Interviewer: The target is a thioredoxin domain-containing protein from Chloroflexota.

Target sequence: MSRKEMKWQGIIIGFAIITLAWIAYTTSYFAKPQPKTGIAPQKGFFAPDFTLTTLTGETISLSDYYGKAVVLNIWASWCKPCQSEMPAIQEMFERYEFEDVVILAVNATSKDSLGNVQEFIEDYQLTFPVPLDIQGNVSSIYQVNALPTTFFIDSQGLIQEIVIGGPMAEALLDTRIQNLLD

Starting nanobody, numbered sequentially: QVQLVETGGGLVQTGGSLRLSCKASGRTSNIDANGWFRQAPGKERDFVAKIRWENGKITYADSVKGRFTISRDNASNMVYLLMNNLKPEDTAVYYCAAAARTFVGGSLTRFEIYWGQGTQVTVSS

Backbone model:
Amino acid sequence: MSRKEMKWQGIIIGFAIITLAWIAYTTSYFAKPQPKTGIAPQKGFFAPDFTLTTLTGETISLSDYYGKAVVLNIWASWCKPCQSEMPAIQEMFERYEFEDVVILAVNATSKDSLGNVQEFIEDYQLTFPVPLDIQGNVSSIYQVNALPTTFFIDSQGLIQEIVIGGPMAEALLDTRIQNLLD
Amino acid sequence: QVQLVETGGGLVQTGGSLRLSCKASGRTSNIDANGWFRQAPGKERDFVAKIRWENGKITYADSVKGRFTISRDNASNMVYLLMNNLKPEDTAVYYCAAAARTFVGGSLTRFEIYWGQGTQVTVSS
Repeated sequence: MSRKEMKWQGIIIGFAIITLAWIAYTTSYFAKPQPKTGIAPQKGFFAPDFTLTTLTGETISLSDYYGKAVVLNIWASWCKPCQSEMPAIQEMFERYEFEDVVILAVNATSKDSLGNVQEFIEDYQLTFPVPLDIQGNVSSIYQVNALPTTFFIDSQGLIQEIVIGGPMAEALLDTRIQNLLD
Repeated sequence: QVQLVETGGGLVQTGGSLRLSCKASGRTSNIDANGWFRQAPGKERDFVAKIRWENGKITYADSVKGRFTISRDNASNMVYLLMNNLKPEDTAVYYCAAAARTFVGGSLTRFEIYWGQGTQVTVSS
């Protein structure tokens, strides 16, 4: 085998290595799965993300809870069916606090007052997170026209159920949460 | 951000008593609730007892009501499970748990569950 043939073999091997590295890189880059379901506040869609500050001053985003089931409840302190279901929601918060479930009780603060919310939380002895929708942006993004409205979001961020209106019975809440964990 | 270590397990005869201890360390001010769970061989992990920090509310599994007592000492970051009138069916690995808030990037809050390594409790007939 001549020295020219060995040099050409080295060039061919080097090109083959670069080609395989490029194929591996582009295959890995483009092979990532893309979600088939869009983002919308509807059953079977990915829940729209948001960022709010809670009553206790923490900043949270819905996307912080990817990997956990989320119960997203939208409520107001003056809303009687909201008031009626809060003990059941608190019970679920306590029952599931050692499970991969998060309760986000988003207050419709654009239609409420911070003082009333604080008094209500104290009177009902509620300890779950209360994000404050001061600008009404979350209510608008989620197309909420009735209170309460509750979205049941699985660990992958898909809305599995929506309950419009209330009060939700404890048994209904428990069943919806169990279905999210299955 | 929260670390839990159980002690106090061992071998005891039916009708006997044990006191389990759980020391919490790290960011313990972020703990919302402490609990005890147990796992018998070949079974799923079962709830035993929990205590909430803010209001002191205590919940027991029906199978242990009247026999077990959960308590907490805030000054020492200790959680206890006093187990009286032990039965062979109480034989399990007992785990301490904490439900806590965790900060990521200084401003994000996550709710996390922390588990201890477990301590063996064996109740002989």

Designer: All structures and binding outcomes here are computed, not measured.

Interviewer: The first step is K50I/E54P/A98V/R110P. Binder K50 touches target E94 and F98 and salt-bridges E97. Binder E54 and A98 graze target T127 and F98, and R110 hydrogen-bonds to D64's backbone. Would binding be unaffected?

Designer: No, predicted binding drops, with no reliable pose. Isoleucine cannot form lysine's salt bridge, and prolines constrain loops, but the blame can't be divided.

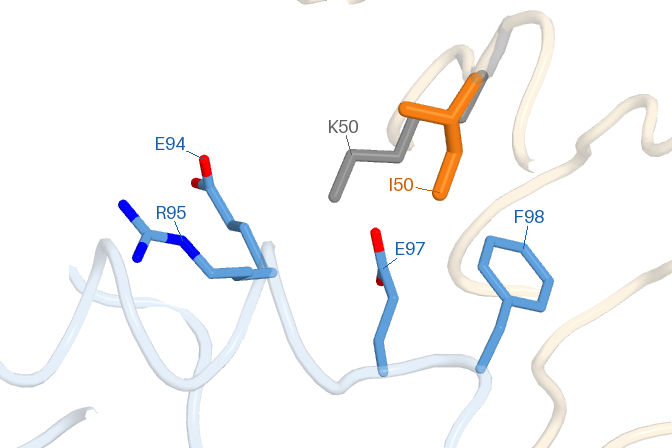
K50I near target E94, E97 and F98, with the old side chain gray, the new orange and target residues blue. Here and below, any dashes link polar atoms that lie close in one sampled model; the text goes by what most predictions agree on, which may be fewer bonds.

Interviewer: G35, in the binder's CDR1, brushes target F98. Does G35S push affinity up or down?

Designer: Down, in the prediction, and the placement is uncertain. Even a small side chain may crowd the space F98 occupies.

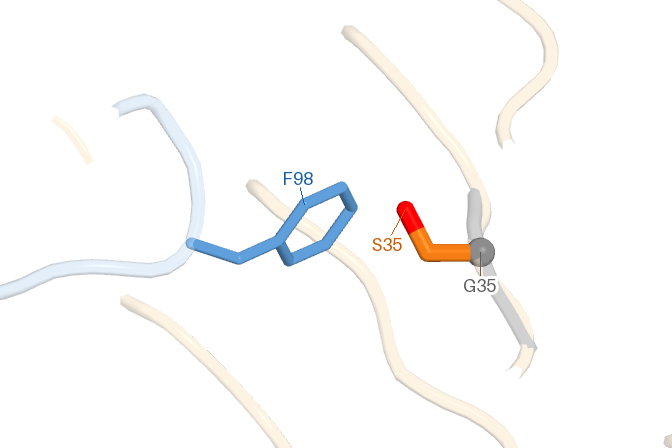
G35S beside target F98.

Interviewer: In the binder's CDR3, S107 grazes target T59, L108 grazes T59 and D64, R110 bonds to D64's backbone, and I113 rests against F98 and E99. Gain, loss or no change from S107M/L108S/R110K/I113F?

Designer: A predicted loss. No dependable pose emerges. Phenylalanine may be too bulky beside target F98, though any of the changes could contribute.

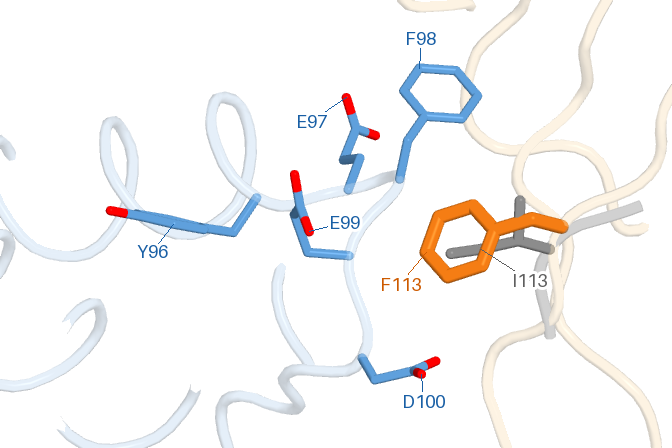
I113F near target F98 and E99.

Interviewer: Binder R52, in CDR2, salt-bridges target E97, lies against E94 and hydrogen-bonds to T127, while binder A98 skims target F98. Is R52K/A98I a stronger binder?

Designer: No, it's predicted to be weaker, with an unresolved pose. Lysine keeps the charge but may not bridge several partners as arginine does. The larger isoleucine could also be responsible.

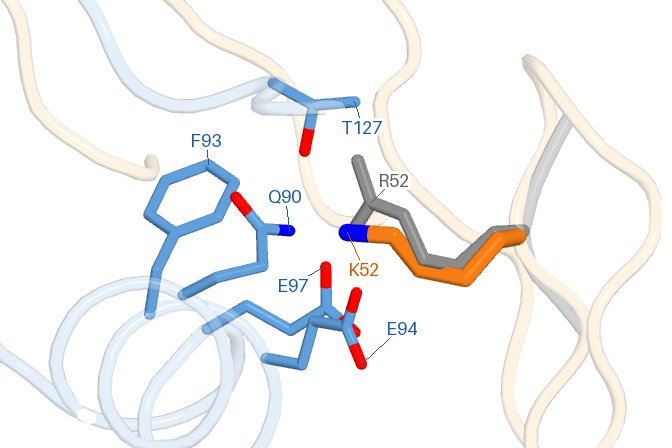
R52K near target E94, E97 and T127.

Interviewer: Binder G35 sits by target F98, and F103 in CDR3 leans on target E58. Does binding survive G35Y/F103K intact?

Designer: No, modelled binding weakens and the pose is doubtful. Since serine alone is unfavorable at 35, I suspect crowding by tyrosine, without clearing F103K.

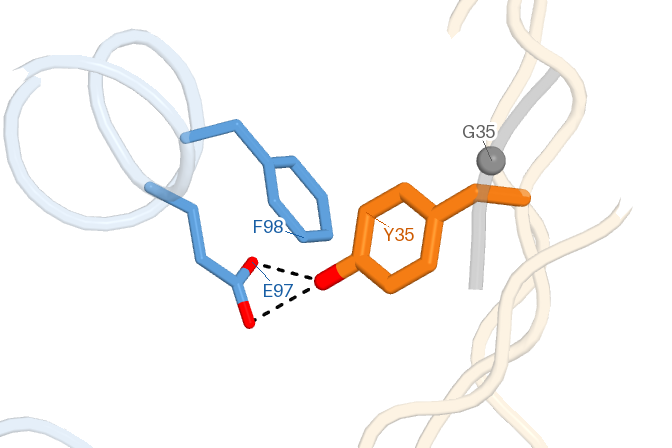
G35Y near target E97 and F98.

Interviewer: Binder L108 lightly touches target T59 and D64, and E112 lightly touches K68. Would L108A/E112Y leave binding unaffected?

Designer: No, computed binding falls, without a trustworthy pose. Such faint contacts don't explain it.

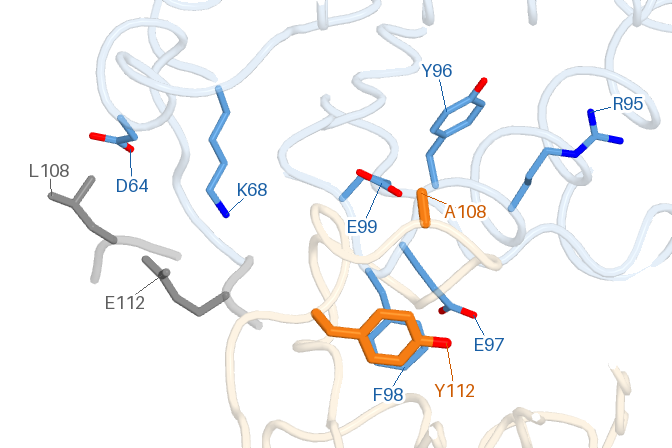
L108A/E112Y with target D64, K68 and the stretch from R95 to E99.

Interviewer: What about G35R, at the binder glycine bordering target F98? Up or down?

Designer: Down, by prediction, with no settled pose. Acidic target residues are nearby, but every replacement at 35 so far fares worse, suggesting that space matters more than charge.

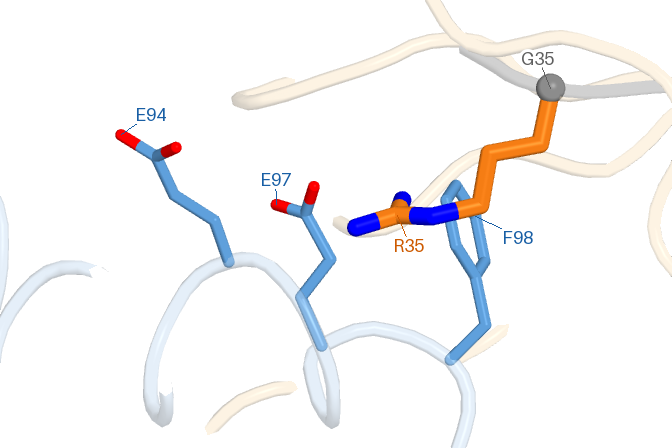
G35R near target E94, E97 and F98.

Interviewer: Binder K57, in CDR2, salt-bridges E94 on a target helix, and S107 just reaches T59. Gain, loss or no change from K57H/S107K?

Designer: A predicted gain, making this the running best. H57 hydrogen-bonds to E94. K107 lies against target T59, hydrogen-bonds to S61 and salt-bridges D64, while binder R110 loses its bond to D64. The lysine's length and charge plausibly suit that acidic site, though neither change is tested alone.

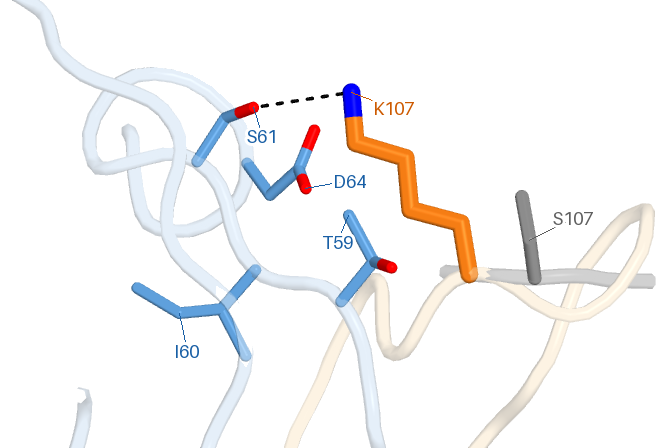
S107K near target T59, S61 and D64.

Interviewer: Now N34T/R52Y/H57R/K107S. Binder N34 grazes target F98, and R52 contacts F93, E94, E97 and T127. H57 bonds to E94, and K107 to S61 and D64. Is this variant stronger?

Designer: No, it's predicted to be much weaker, and can't be placed reliably. Removing the charges that pair with target E97 and D64 is a likely cause.

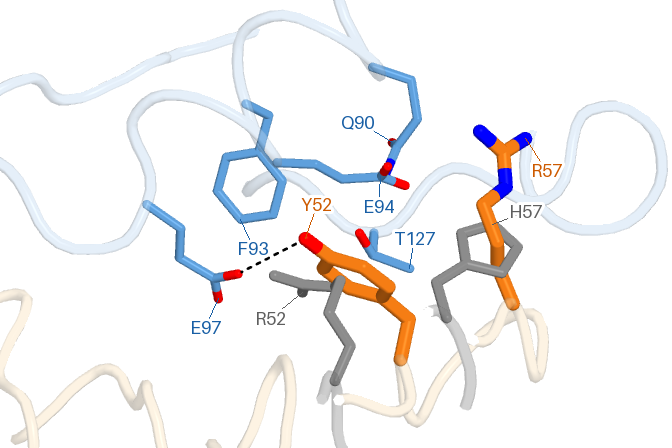
R52Y/H57R near target F93, E94, E97 and T127.

Interviewer: In CDR3, binder A98 brushes target F98, and R101 now salt-bridges target E58. Does binding survive A98M/R101Y intact?

Designer: No, predicted binding weakens sharply, leaving no credible pose. Tyrosine gives up the charge pair, and methionine may not fit. Every variant enlarging binder A98 has done worse, though always alongside other changes.

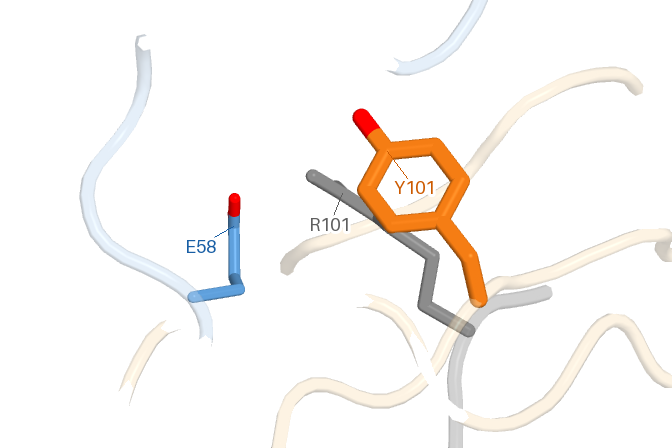
R101Y beside target E58.

Interviewer: Binder F103 rests on target E58, and G106 skims T59, both on a target strand. Would F103I/G106T leave binding unaffected?

Designer: No, predicted binding rises, and this becomes the running best. I103 keeps the E58 contact, and T106 forms a backbone-to-backbone hydrogen bond with T59. Binder L108 gains a backbone bond to target Y65, while R101 loses its salt bridge. Both new residues are beta-branched, which may favor an extended loop lying along the strand.

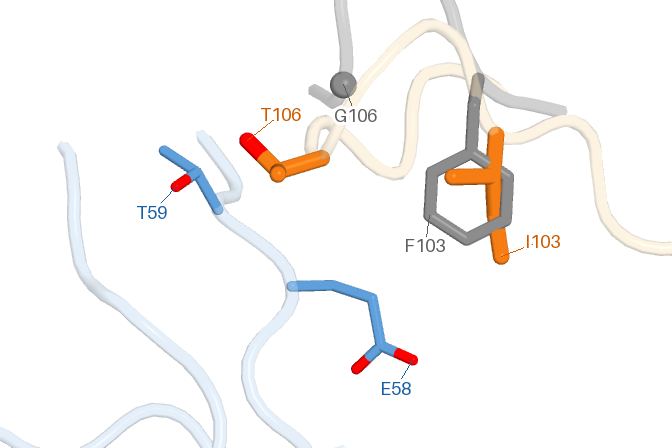
F103I/G106T against target E58 and T59.

Interviewer: Binder A99 sits against target F98, and R110 now only grazes Y65. Does A99N/R110L move affinity up or down?

Designer: Neither, the prediction suggests, so the running best stays. N99 hydrogen-bonds to target E97's backbone and touches E97 and F98, while L110 settles against Y65. The added contacts bring no evident benefit.

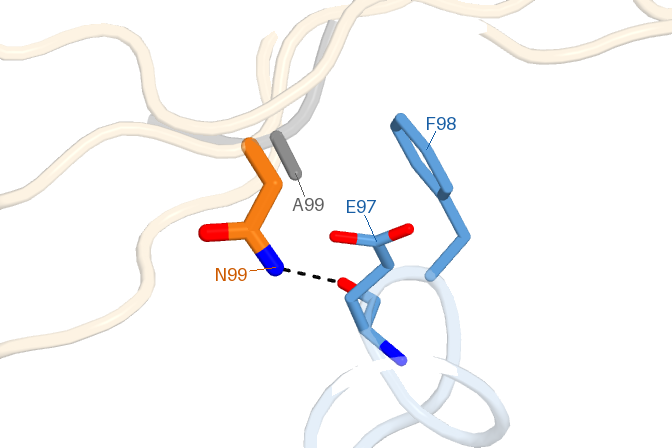
A99N beside target E97 and F98.

Interviewer: Binder T106 and L108 both pair backbones with target T59. L108 also contacts E58 and I60 and bonds to Y65. Gain, loss or no change from T106D/L108F?

Designer: A large predicted loss, with no convincing pose. Aspartate may be repelled by target E58, or the phenyl ring may disrupt the close backbone pairing.

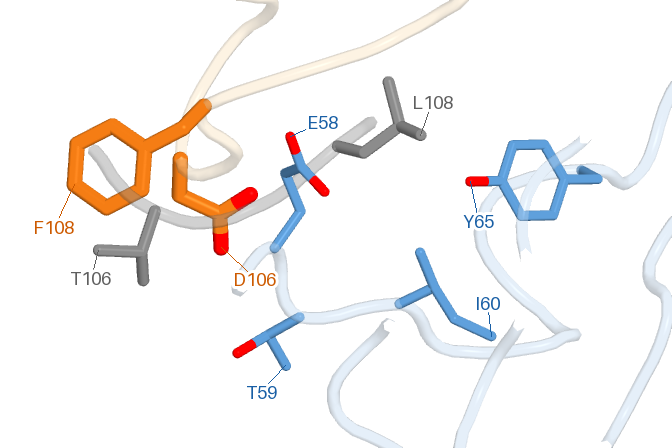
T106D/L108F near target E58, T59, I60 and Y65.

Interviewer: Take A99N/T109N/R110L/F111N. Binder A99 touches target F98, T109 grazes D64 and Y65, and R110 grazes Y65. F111 lies against Y65, V102 and P129, its backbone bonding to K68. Is this a stronger binder?

Designer: Yes, much stronger in the prediction, and it's the new running best. L110 now contacts target I60, Y65 and P129, with a backbone bond to Y65. N111 keeps the K68 bond and V102 contact and bonds to E99's backbone. N99 bonds to E97's backbone, while N109 hardly touches Y65. Binder T106 adds a bond to T59, and K107 lies against D64 but loses S61.

Since A99N/R110L alone is neutral, T109N/F111N makes the difference in this setting. Perhaps removing the ring lets leucine take over the hydrophobic patch while asparagine serves its polar edge.

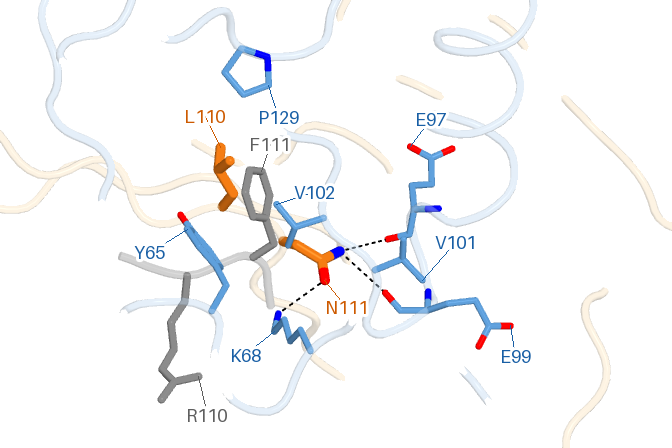
R110L/F111N near target Y65, K68, E99, V102 and P129.

Interviewer: Binder R101 now hydrogen-bonds to target T127's backbone, and K107 lies against D64 and salt-bridges it. Does binding survive R101Y/K107R intact?

Designer: Yes, predicted binding is about the same, and the running best is unchanged. Y101 finds no lasting contact, while R107 keeps the salt bridge. Either positive residue apparently serves at 107, and the T127 bond seems dispensable.

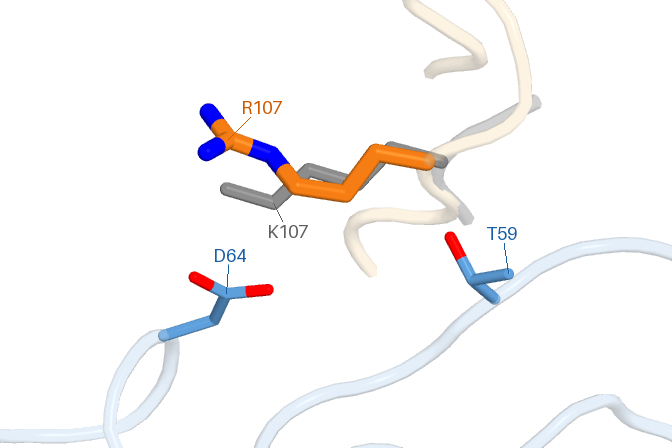
K107R near target T59 and D64.

Interviewer: Binder K50 bonds to target E94's backbone, salt-bridges E97 and touches F98. Would K50Y leave binding unaffected?

Designer: No, predicted binding drops steeply and the pose becomes unreliable. This single change shows that the lysine matters, probably because its slim chain fits beside F98 while its charge pairs with E97. Neither tyrosine nor the earlier isoleucine offers both.

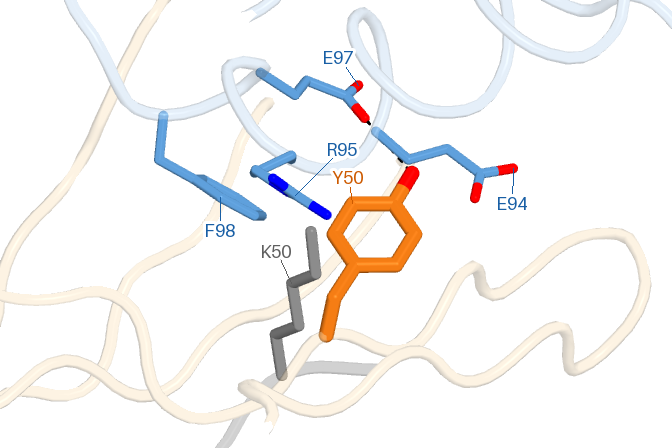
K50Y near target E94, E97 and F98.

Interviewer: Binder N30, in CDR1, has no persistent target contact. Does N30G push affinity up or down?

Designer: Up, as modelled, so it joins the running best. G30 makes no lasting contact either, though binder E54 now rests on target T127. Glycine may let the loops settle differently, but the contacts offer no direct explanation.

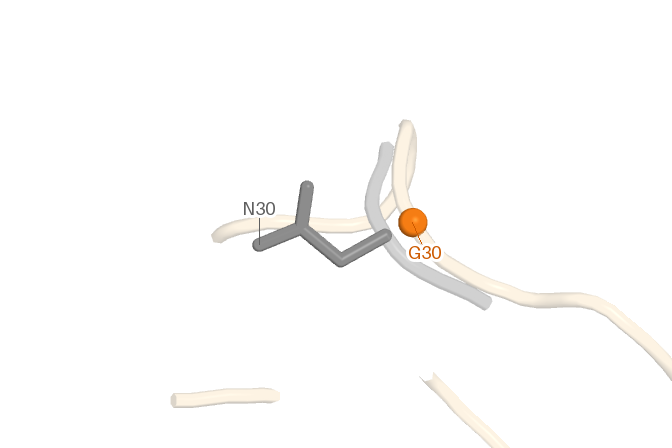
N30G, with no target residue close enough to draw.

Interviewer: Binder R101 bonds to target T127's backbone. N111 bonds to K68 and the backbones of E97 and E99, and touches V102. Gain, loss or no change from R101L/N111F?

Designer: A large predicted loss, with no secure pose. Since 101 tolerates tyrosine in step 15, I suspect N111F. Phenylalanine cannot make asparagine's side-chain hydrogen bonds and may compete with L110 for space.

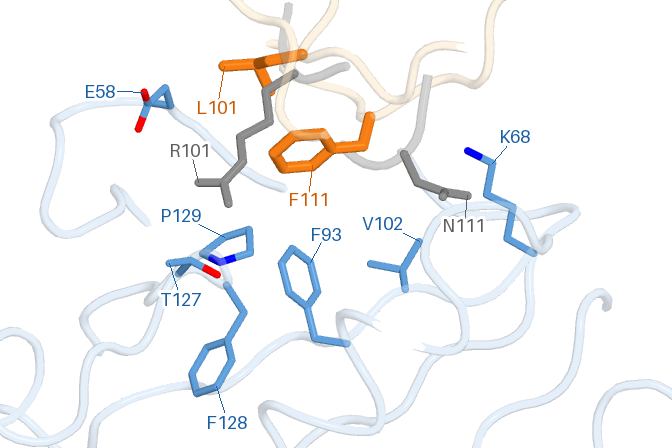
R101L/N111F near target K68, V102, T127 and P129.

Interviewer: Which design is best overall?

Designer: The one from step 17, carrying N30G/K57H/A99N/F103I/G106T/S107K/T109N/R110L/F111N. It is predicted to bind far better than the start, with a confidently modelled interface.

Its sequence is: QVQLVETGGGLVQTGGSLRLSCKASGRTSGIDANGWFRQAPGKERDFVAKIRWENGHITYADSVKGRFTISRDNASNMVYLLMNNLKPEDTAVYYCAANARTIVGTKLNLNEIYWGQGTQVTVSS

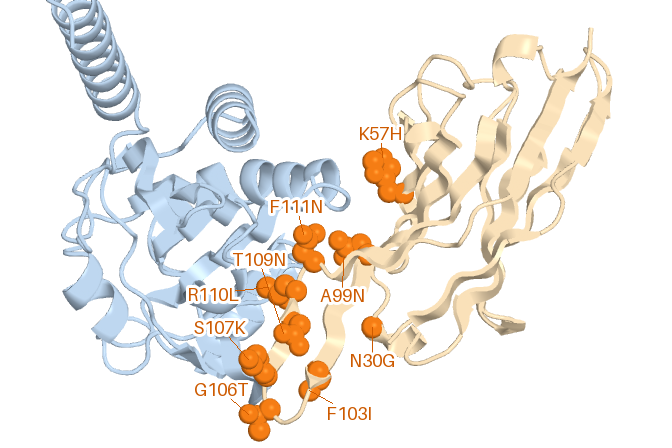
The whole final complex, target pale blue and binder pale orange, with side chains that differ from the start as orange spheres.

Interviewer: What does this target want from a binder?

Designer: The predictions favor a snug enclosure for target F98, built from binder A33, F37, A97, N99 and I113, with glycine kept at 35. Beside it, positive K50 and R52 engage target E94 and E97.

They also favor CDR3 lying along the target's E58 to I60 strand, with T106 and L108 pairing backbones with T59, and lysine or arginine at 107 facing D64. Leucines at 108 and 110 cover the hydrophobic patch around target I60, Y65 and P129, while a small polar asparagine at 111 bonds to K68 and the E97 to E99 loop.

They disfavor side chains at binder 35 and tyrosine at 50. Less certainly, because the changes come in groups, they argue against enlarging A98, replacing R52, putting an acid at 106, and placing phenylalanine at 108, at 113, or at 111 once L110 is present.